# Substitutions in a minibinder against a COQ10 START domain protein

Target sequence: MISHRETRFVPYPAELMYAVVSDVEKYPQFLPWVVALRVLSRSENHLTAEMAVGYGGLRERYTSDIRLDPQMRRVDVAQISGPFKTLENHWRFIPQGEGCEIEFSIQFEFKSRLLHGVAGAKFEKVMLKMTDAFEARAKAIKENGEAA

Starting binder sequence: MAFLFFPLMFLVPVLALARRMEENPLNEEEVDRAWDRLEDEFMRRYRERMRRGFEEYEREYRRRQ

Modelled complex:
């Protein structure tokens, strides 16, 4: 199992950030490589959705169980069916001054154990790079105000 | 904002690599080269696409408030 957890601050209200992540029907409009999303069932704080992705020659679909907690600003997602053995991600948006602290975690396993080591190592290496890039961006904002 | 969905969206190139390895035997160098291309393409396109998408979402969200 591959796991990644991060916490970051963004200068946007927690309600906006929760809306962005929980409004899954909008994903094809703004997420790269998301071709389509279809809600299969919906109740007040629980939905299932099928998402289609295309990247290069890859075409995959997966169905997710999505649980929402608007009061706590939490989103919890688990794959029901798809290309992974297991895939979960979890979000929490915590008001922090004028902005928001975002807690995110993702856990997944590939169906093939042989590929788990190689593909997992690539994922983990990039997550470390992005943590460094985020810290560099935050430092630049603090020192220069808003850069572009 | 480009970083908001990054870990989730980055699973797409990771899965693409895994699928290529299943379809064709690749040696270690071939895996690394395939990965470098997938990572480079992702990084070049992801940031701008996310920035535009989030800006449009924020604009629409504020209009509805």
């Amino acid at each position: 199992m591959i796991s990644h957890r991060e916490t970051r601050f963004v200068p946007y209200p927690a309600e906006l950030m929760y809306a962005v992540v929980s409004d899954v029907e909008k994903y094809p409009q703004f997420l790269p490589w998301v071709v389509a999303l279809r809600v299969l069932s919906r109740s007040e704080n629980h939905l299932t959705a099928e998402m289609a992705v295309g990247y290069g020659g890859l075409r995959e679909r997966y169905t997710s169980d999505i649980r929402l907690d608007p009061q706590m600003r939490r989103v919890d997602v688990a794959q029901i069916s798809g290309p992974f053995k297991t895939l979960e991600n979890h979000w929490r948006f915590i008001p922090q001054g004028e902005g928001c602290e975002i807690e995110f975690s993702i856990q997944f396993e590939f169906k093939s154990r042989l590929l788990h080591g190689v593909a997992g190592a690539k994922f983990e290496k990039v997550m470390l790079k992005m943590t460094d890039a985020f810290e560099a961006r935050a430092k630049a904002i603090k020192e220069n105000g808003e850069a572009a | 904002m480009a970083f908001l969905f990054f870990p989730l969206m980055f699973l797409v190139p990771v899965l693409a690599l895994a699928r290529r390895m299943e379809e064709n035997p690749l040696n270690e160098e071939e895996v690394d080269r395939a990965w470098d291309r997938l990572e480079d393409e992702f990084m070049r396109r992801y940031r701008e696409r996310m920035r535009r998408g989030f800006e449009e979402y924020e604009r629409e969200y504020r209009r509805r408030q």

The target is a coenzyme Q-binding protein COQ10 START domain-containing protein from Pseudomonadota. Helix 1 of the 65-residue binder lies in a hydrophobic cleft that includes target F84, W91 and F123. Helix 2 runs past target K122 and K129, the P32–W33 loop and a patch around Y12 and L16.

Every structure and outcome here reflects a computed view of the interface, and none comes from an experiment. Each candidate is built on and compared with the parent, the best design so far. Residues belong to the binder unless marked as the target's.

## Candidate 1: M21→I/F54→W

Problem: What follows from a branched residue in helix 1 and a larger ring in helix 2?

Solution: Predicted binding is stronger, and this becomes the parent. I21 keeps methionine's contacts with target L115 and V118. W54 retains target Y12, M17 and V20, adds L16 and hydrogen-bonds to Y12. Indole's broader face and NH plausibly help, though neither substitution is tested alone.

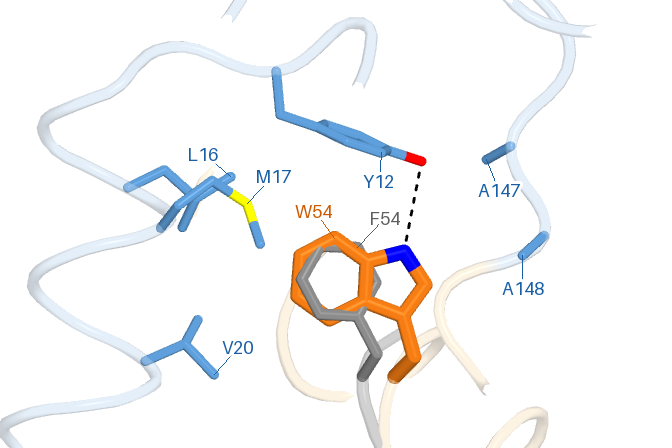
F54→W, with the old side chain gray, the new one orange, and target Y12, L16, M17 and V20 blue. Here and below, any dashes link polar atoms that lie close in one sampled model; the description keeps to bonds found in a majority of the models.

## Candidate 2: M9→L/F42→M/M43→E

Problem: How does the binder respond to two hydrophobic exchanges and an added charge?

Solution: Computed binding drops sharply, leaving no reliable placement. In the parent, M9 touches target L31, P32 and V34, F42 meets target W33 and Y55, and M43 grazes target V126. Glutamate beside that valine may be costly, but the effects cannot be separated.

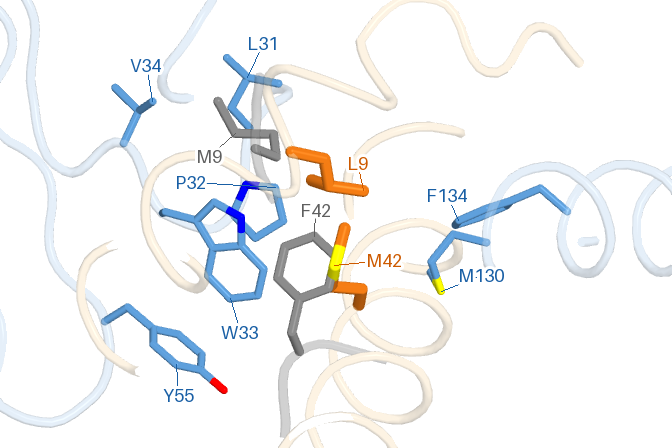
M9→L and F42→M near target L31, P32, W33, V34 and Y55.

## Candidate 3: F5→V/M9→I/L11→W

Problem: What happens when hydrophobic bulk is redistributed along helix 1?

Solution: Predicted binding is far weaker, and the pose is uncertain. Valine probably cannot fill F5's place among target Y27, F30 and W91, while tryptophan may crowd L11's site by target F84 and F108. Isoleucine also replaces a flexible chain beside target L31.

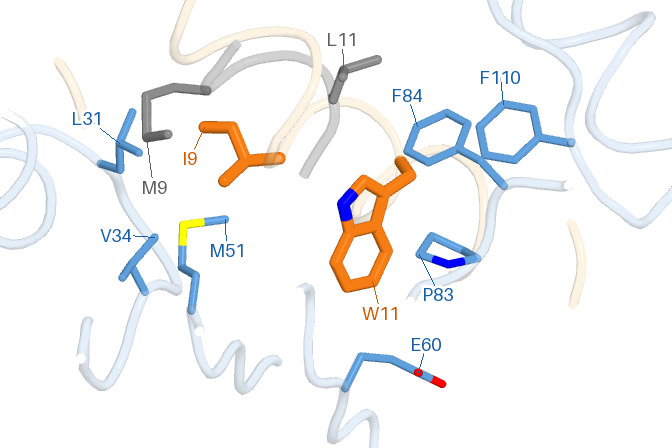
L11→W and M9→I with target L31, V34, M51, F84 and F110.

## Candidate 4: P7→D/E22→D/V31→A

Problem: What do two aspartates in helix 1 and an alanine in helix 2 do?

Solution: They send computed binding steeply down, with no dependable pose. The parent's P7 lies against target F104 and M127, where burying a carboxylate is probably expensive. The other substitutions shorten side chains that reach target L115 and V118 and may contribute.

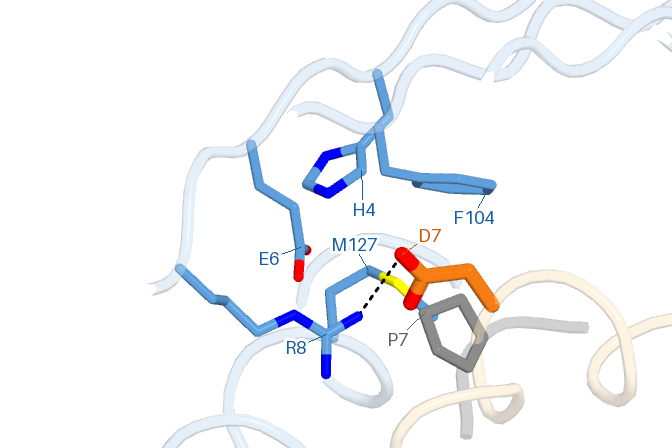
P7→D among target H4, E6, R8, F104 and M127.

## Candidate 5: L11→I/D32→S

Problem: How does a leucine isomer fare alongside the removal of an acid?

Solution: Predicted binding is weaker, and the binder shifts. I11 keeps target F84 and gains L87, but loses I106, F108 and F123. S32 hydrogen-bonds to target K122 where aspartate forms a salt bridge. Either looser packing or the lost charge pair could be responsible.

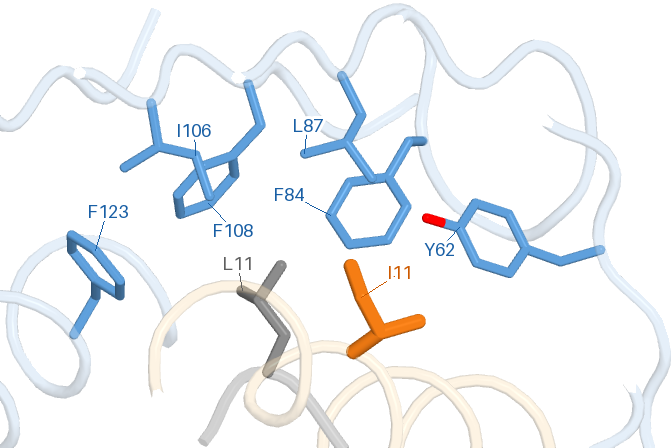
L11→I with target F84, L87, I106, F108 and F123.

## Candidate 6: V31→A

Problem: What does trimming this helix 2 valine do by itself?

Solution: Computed binding goes down. Valine only brushes target V118, and alanine has no lasting partner. Farther away, W54 loses target M17 and Y57 loses target L16. The faint local contact does not readily explain the result.

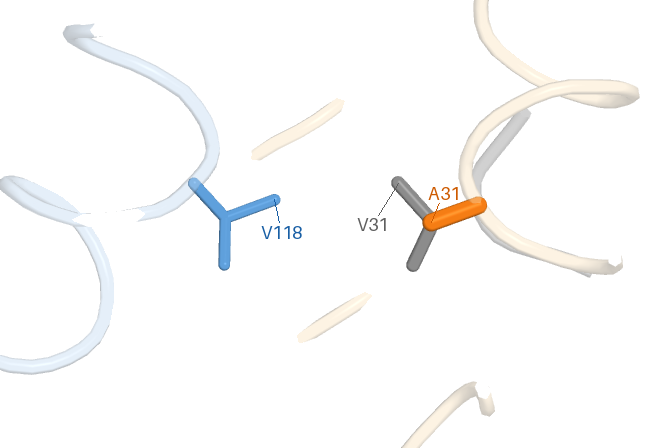
V31→A beside target V118.

## Candidate 7: L4→F/F5→M/R49→L

Problem: What if the ring at position 5 moves back one residue and an arginine becomes leucine?

Solution: The result is weaker predicted binding and a shifted pose. F4 adds target V20 and V21, but M5 gives up both, along with target F30. L49 loses arginine's contact with target P32. The relocated ring apparently cannot offset the losses.

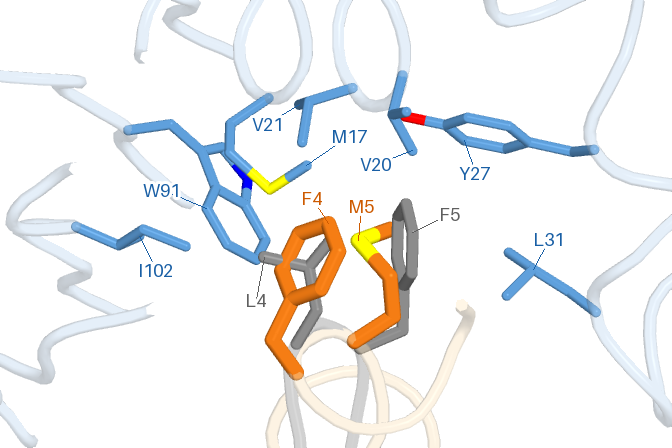
L4→F and F5→M with target M17, V20, V21, Y27, L31 and W91.

## Candidate 8: Y46→M

Problem: How does methionine compare with tyrosine midway along helix 2?

Solution: Computed binding falls a long way, and the binder cannot be placed reliably. Y46 rests against target P32 and W33. Aromatic rings pack well on proline and tryptophan, so this lone substitution suggests that a flexible chain poorly replaces that flat surface.

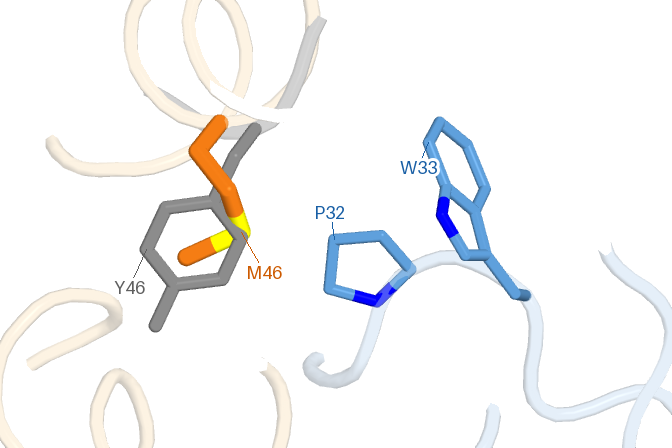
Y46→M beside target P32 and W33.

## Candidate 9: L15→F/Y61→F

Problem: What comes of placing a phenylalanine in each helix?

Solution: Predicted binding weakens. F15 trades target L58 for V53 and Y62, while F61 stays on target L16. Elsewhere, M9 and M50 both lose target P32. A rigid ring at 15 may disturb the fit, though the missing hydroxyl at 61 could also matter.

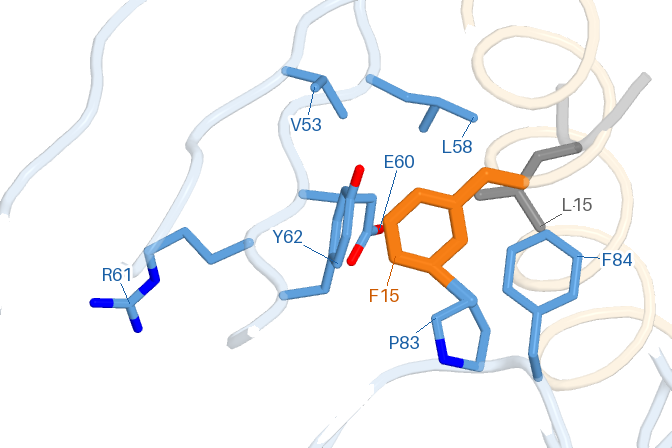
L15→F with target V53, L58, E60, Y62, P83 and F84.

## Candidate 10: F10→Y

Problem: What is the effect of adding a hydroxyl to this helix 1 ring?

Solution: Computed binding is essentially unchanged, so the parent stays. The ring leaves target F123, V126 and M127 for M130, A133 and F134. Exchanging one hydrophobic patch for another may roughly balance out.

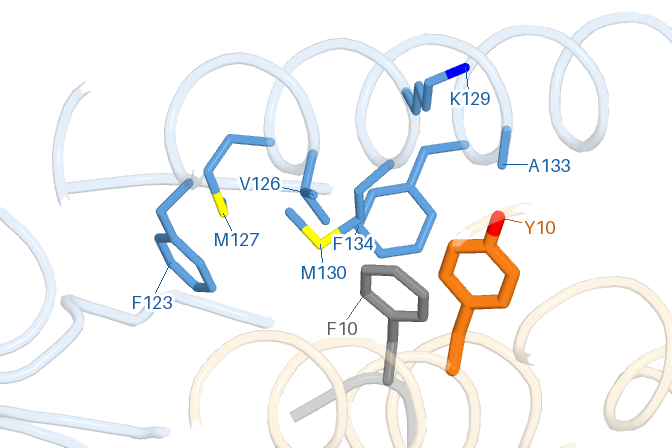
F10→Y with target F123, V126, M127, M130, A133 and F134.

## Candidate 11: V12→M

Problem: How does a longer side chain fare in the middle of helix 1?

Solution: It lowers computed binding. Valine touches target Y55, whereas methionine reaches target W33 and V53. Meanwhile, L8 loses target W91 and M9 loses target P32, suggesting that the extra length unsettles nearby packing.

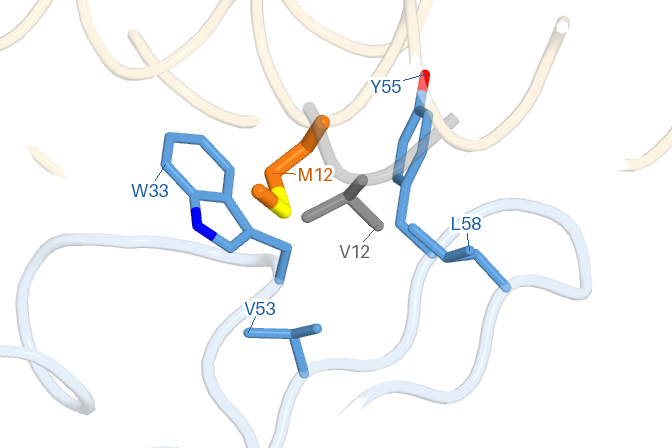
V12→M near target W33, V53, Y55 and L58.

## Candidate 12: F3→Y/L4→Q/R20→H

Problem: What happens with a more polar N-terminal end and a histidine at 20?

Solution: Predicted binding is much weaker, and no trustworthy pose emerges. In the parent, F3 sits against target R8, V10 and F134, and L4 against target M17, W91 and I102. Polar groups probably suit these largely oily surroundings poorly. R20 has no persistent partner, making it a less obvious cause.

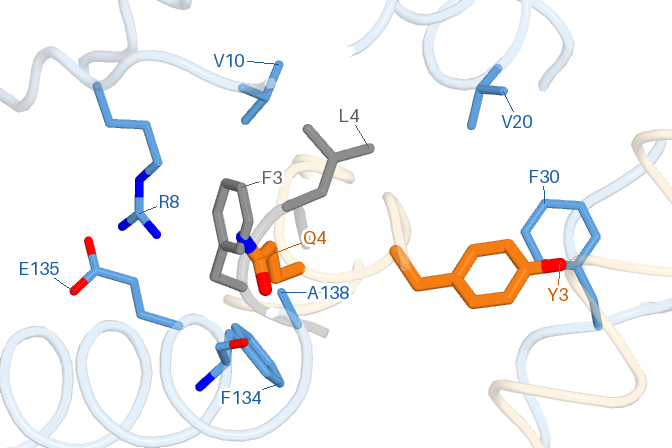
L4→Q and F3→Y with target R8, V10, V20, F30 and F134.

## Candidate 13: P13→I/L15→M/Y61→W

Problem: What results from replacing a helix 1 proline, unbranching residue 15 and enlarging the ring at 61?

Solution: Computed binding goes up, making this the new parent. I13 gives up proline's contact with target Y55 but restores a backbone NH, which may regularize the helix. M15 exchanges target L58 and F84 for V53, R61 and Y62, perhaps aided by its flexibility. W61 extends from target L16 onto P13 and E15. The whole pose shifts, and no single substitution can take the credit.

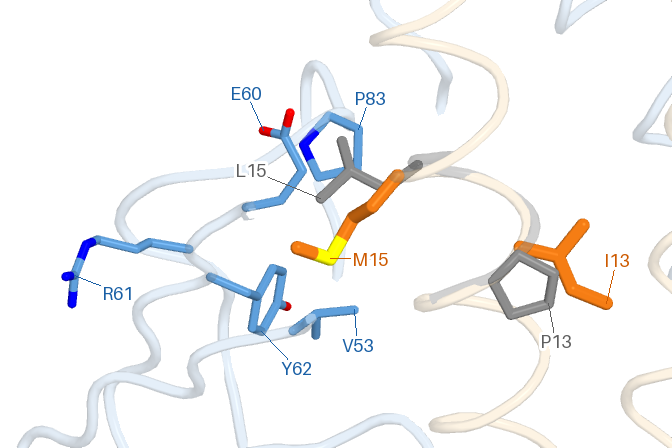
L15→M and P13→I, with the old binder laid onto the new pose, near target V53, E60, R61, Y62 and P83.

## Candidate 14: F10→E/G53→T

Problem: How do an acid in helix 1 and a threonine in helix 2 affect this parent?

Solution: Predicted binding becomes far weaker, and the pose moves. F10 in this parent nestles among target F84, F108, F110 and F123. Glutamate keeps only F123 of that cluster, probably at a high cost in lost hydration. T53 touches target F30 but loses glycine's backbone hydrogen bond to target Q29, another possible penalty.

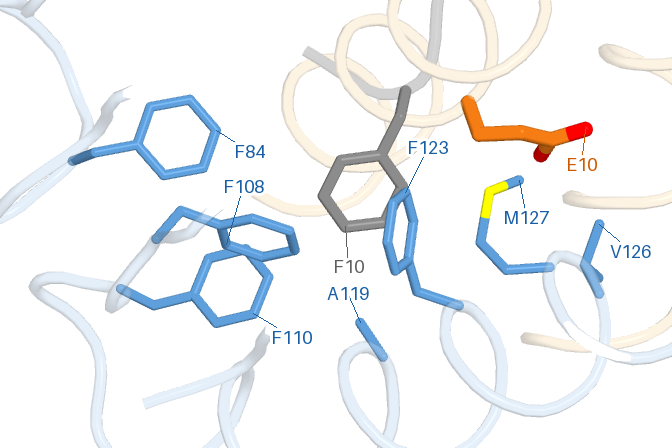
F10→E with target F84, F108, F110, F123, V126 and M127.

## Candidate 15: F42→M

Problem: What does this helix 2 substitution do on its own?

Solution: Computed binding holds about level, and the parent is kept. Methionine reaches target W33 and Y55 just as phenylalanine does, so the ring seems dispensable here. This hints that candidate 2 suffers from its other substitutions, although its parent differs.

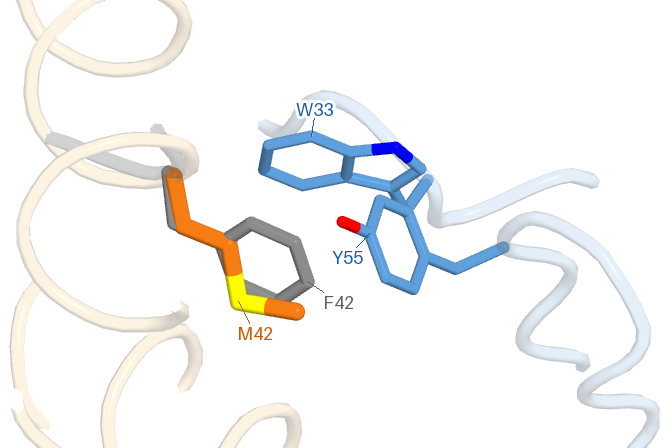
F42→M beside target W33 and Y55.

## Candidate 16: M50→F

Problem: What about the opposite exchange farther along helix 2?

Solution: Predicted binding strengthens, and F50 is carried forward. Both side chains touch target F30, but phenylalanine offers a rigid aromatic partner, which may fit more closely. Contacts also rearrange elsewhere, with M1 regaining target V10 and F5 trading target V20 for L31, so the benefit may be partly indirect.

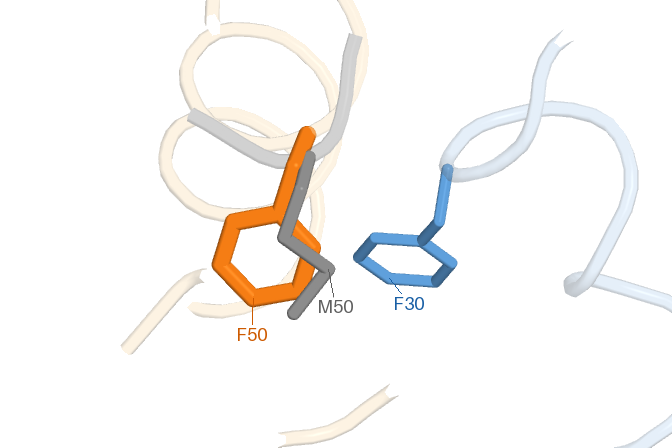
M50→F beside target F30.

## Candidate 17: F5→Y/R20→K/F42→L

Problem: How do these three conservative substitutions add up?

Solution: Computed binding goes down sharply. Y5 leaves target Y27 and F30 for P32 and W33, perhaps because its hydroxyl fits the original pocket poorly. K20 loses a glancing contact with target Y55, and L42 swaps target P32 for Y55. Their individual shares are unknown.

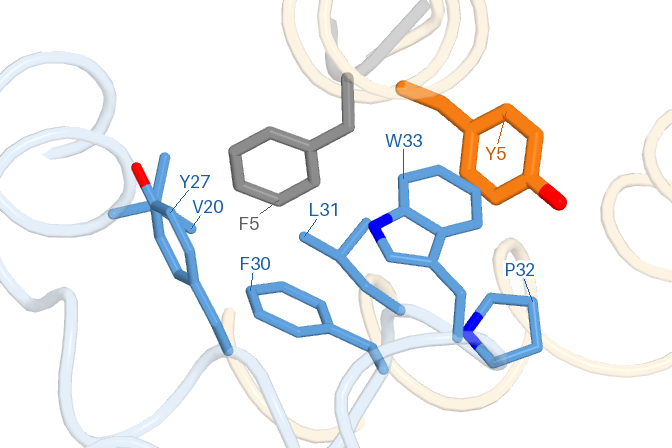
F5→Y with target Y27, F30, L31, P32 and W33.

## Candidate 18: F5→L/L17→V/E58→R

Problem: What follows from two smaller hydrophobic residues and a charge reversal?

Solution: Predicted binding is weaker. L5 keeps target F30 but loses Y27 and L31, consistent with an underfilled pocket. V17 still meets target L115. R58 loses target L16, and nearby W54 no longer hydrogen-bonds to target Y12, so either helix could be responsible.

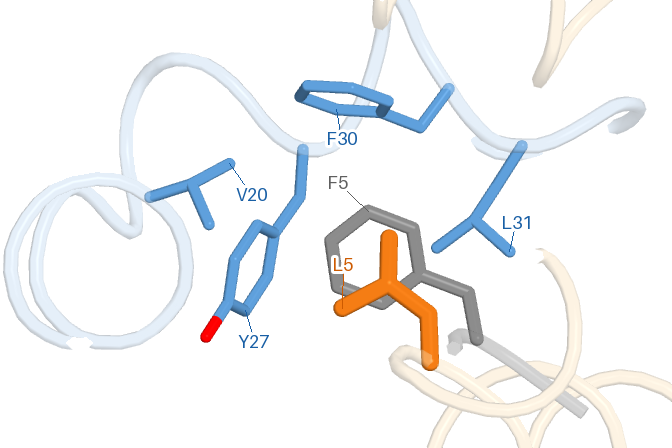
F5→L with target V20, Y27, F30 and L31.

## Candidate 19: W35→F/W54→F/W61→F

Problem: What happens when the tryptophans of helix 2 become phenylalanines?

Solution: Computed binding declines, and the parent stands. F35 preserves contact with target A119 and K122. F54 loses target F30 and the hydrogen bond to target Y12, while F61 trades target P13 for A19. Together with candidates 1 and 13, this suggests a preference for indoles at 54 and 61 without isolating either.

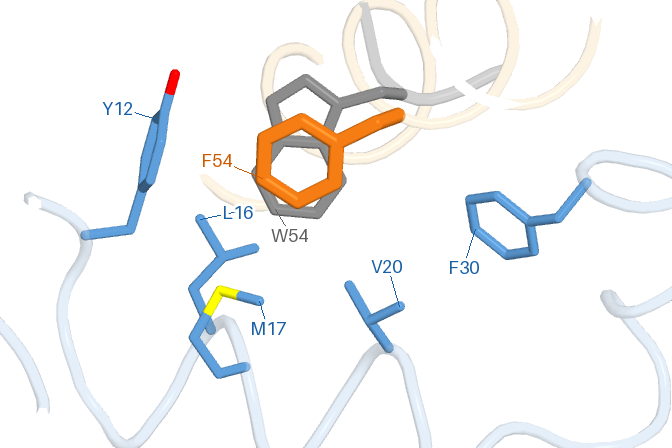
W54→F with target Y12, L16, M17, V20 and F30.

## The final design

Candidate 16 is the best overall. It carries P13→I/L15→M/M21→I/M50→F/F54→W/Y61→W, has a confidently modelled interface, and is predicted to bind far more strongly than the starting design.

Final sequence: MAFLFFPLMFLVIVMALARRIEENPLNEEEVDRAWDRLEDEFMRRYRERFRRGWEEYEREWRRRQ

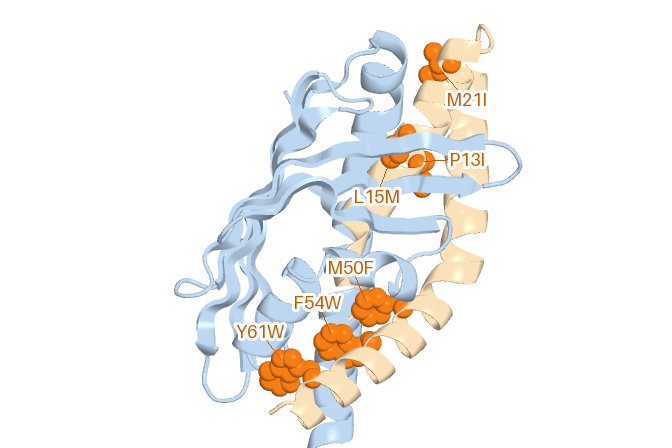
The final complex, with the target pale blue, the binder pale orange and side chains that differ from the start as orange spheres.

## What this target wants from a binder

The predictions favor a hydrophobic helix 1 shaped to the cleft, with F3, L4, F5, P7, F10 and L11, a compact V12 and a flexible M15. Every candidate that replaces F5 or L11 has weaker predicted binding, though always alongside other substitutions.

On helix 2, they favor aromatic residues: Y46 against target P32, F50 against target F30, and tryptophans at 54 and 61 near target Y12 and L16. Single substitutions support Y46 and F50, as well as valine over alanine at 31. The acids D32, D36 and E39 complement target K122 and K129.

Tyrosine at 10 and methionine at 42 are tolerated in the parents tested. The predictions argue against acids in the hydrophobic cleft, added polarity at positions 3 to 5, and extra bulk at 11 or 12.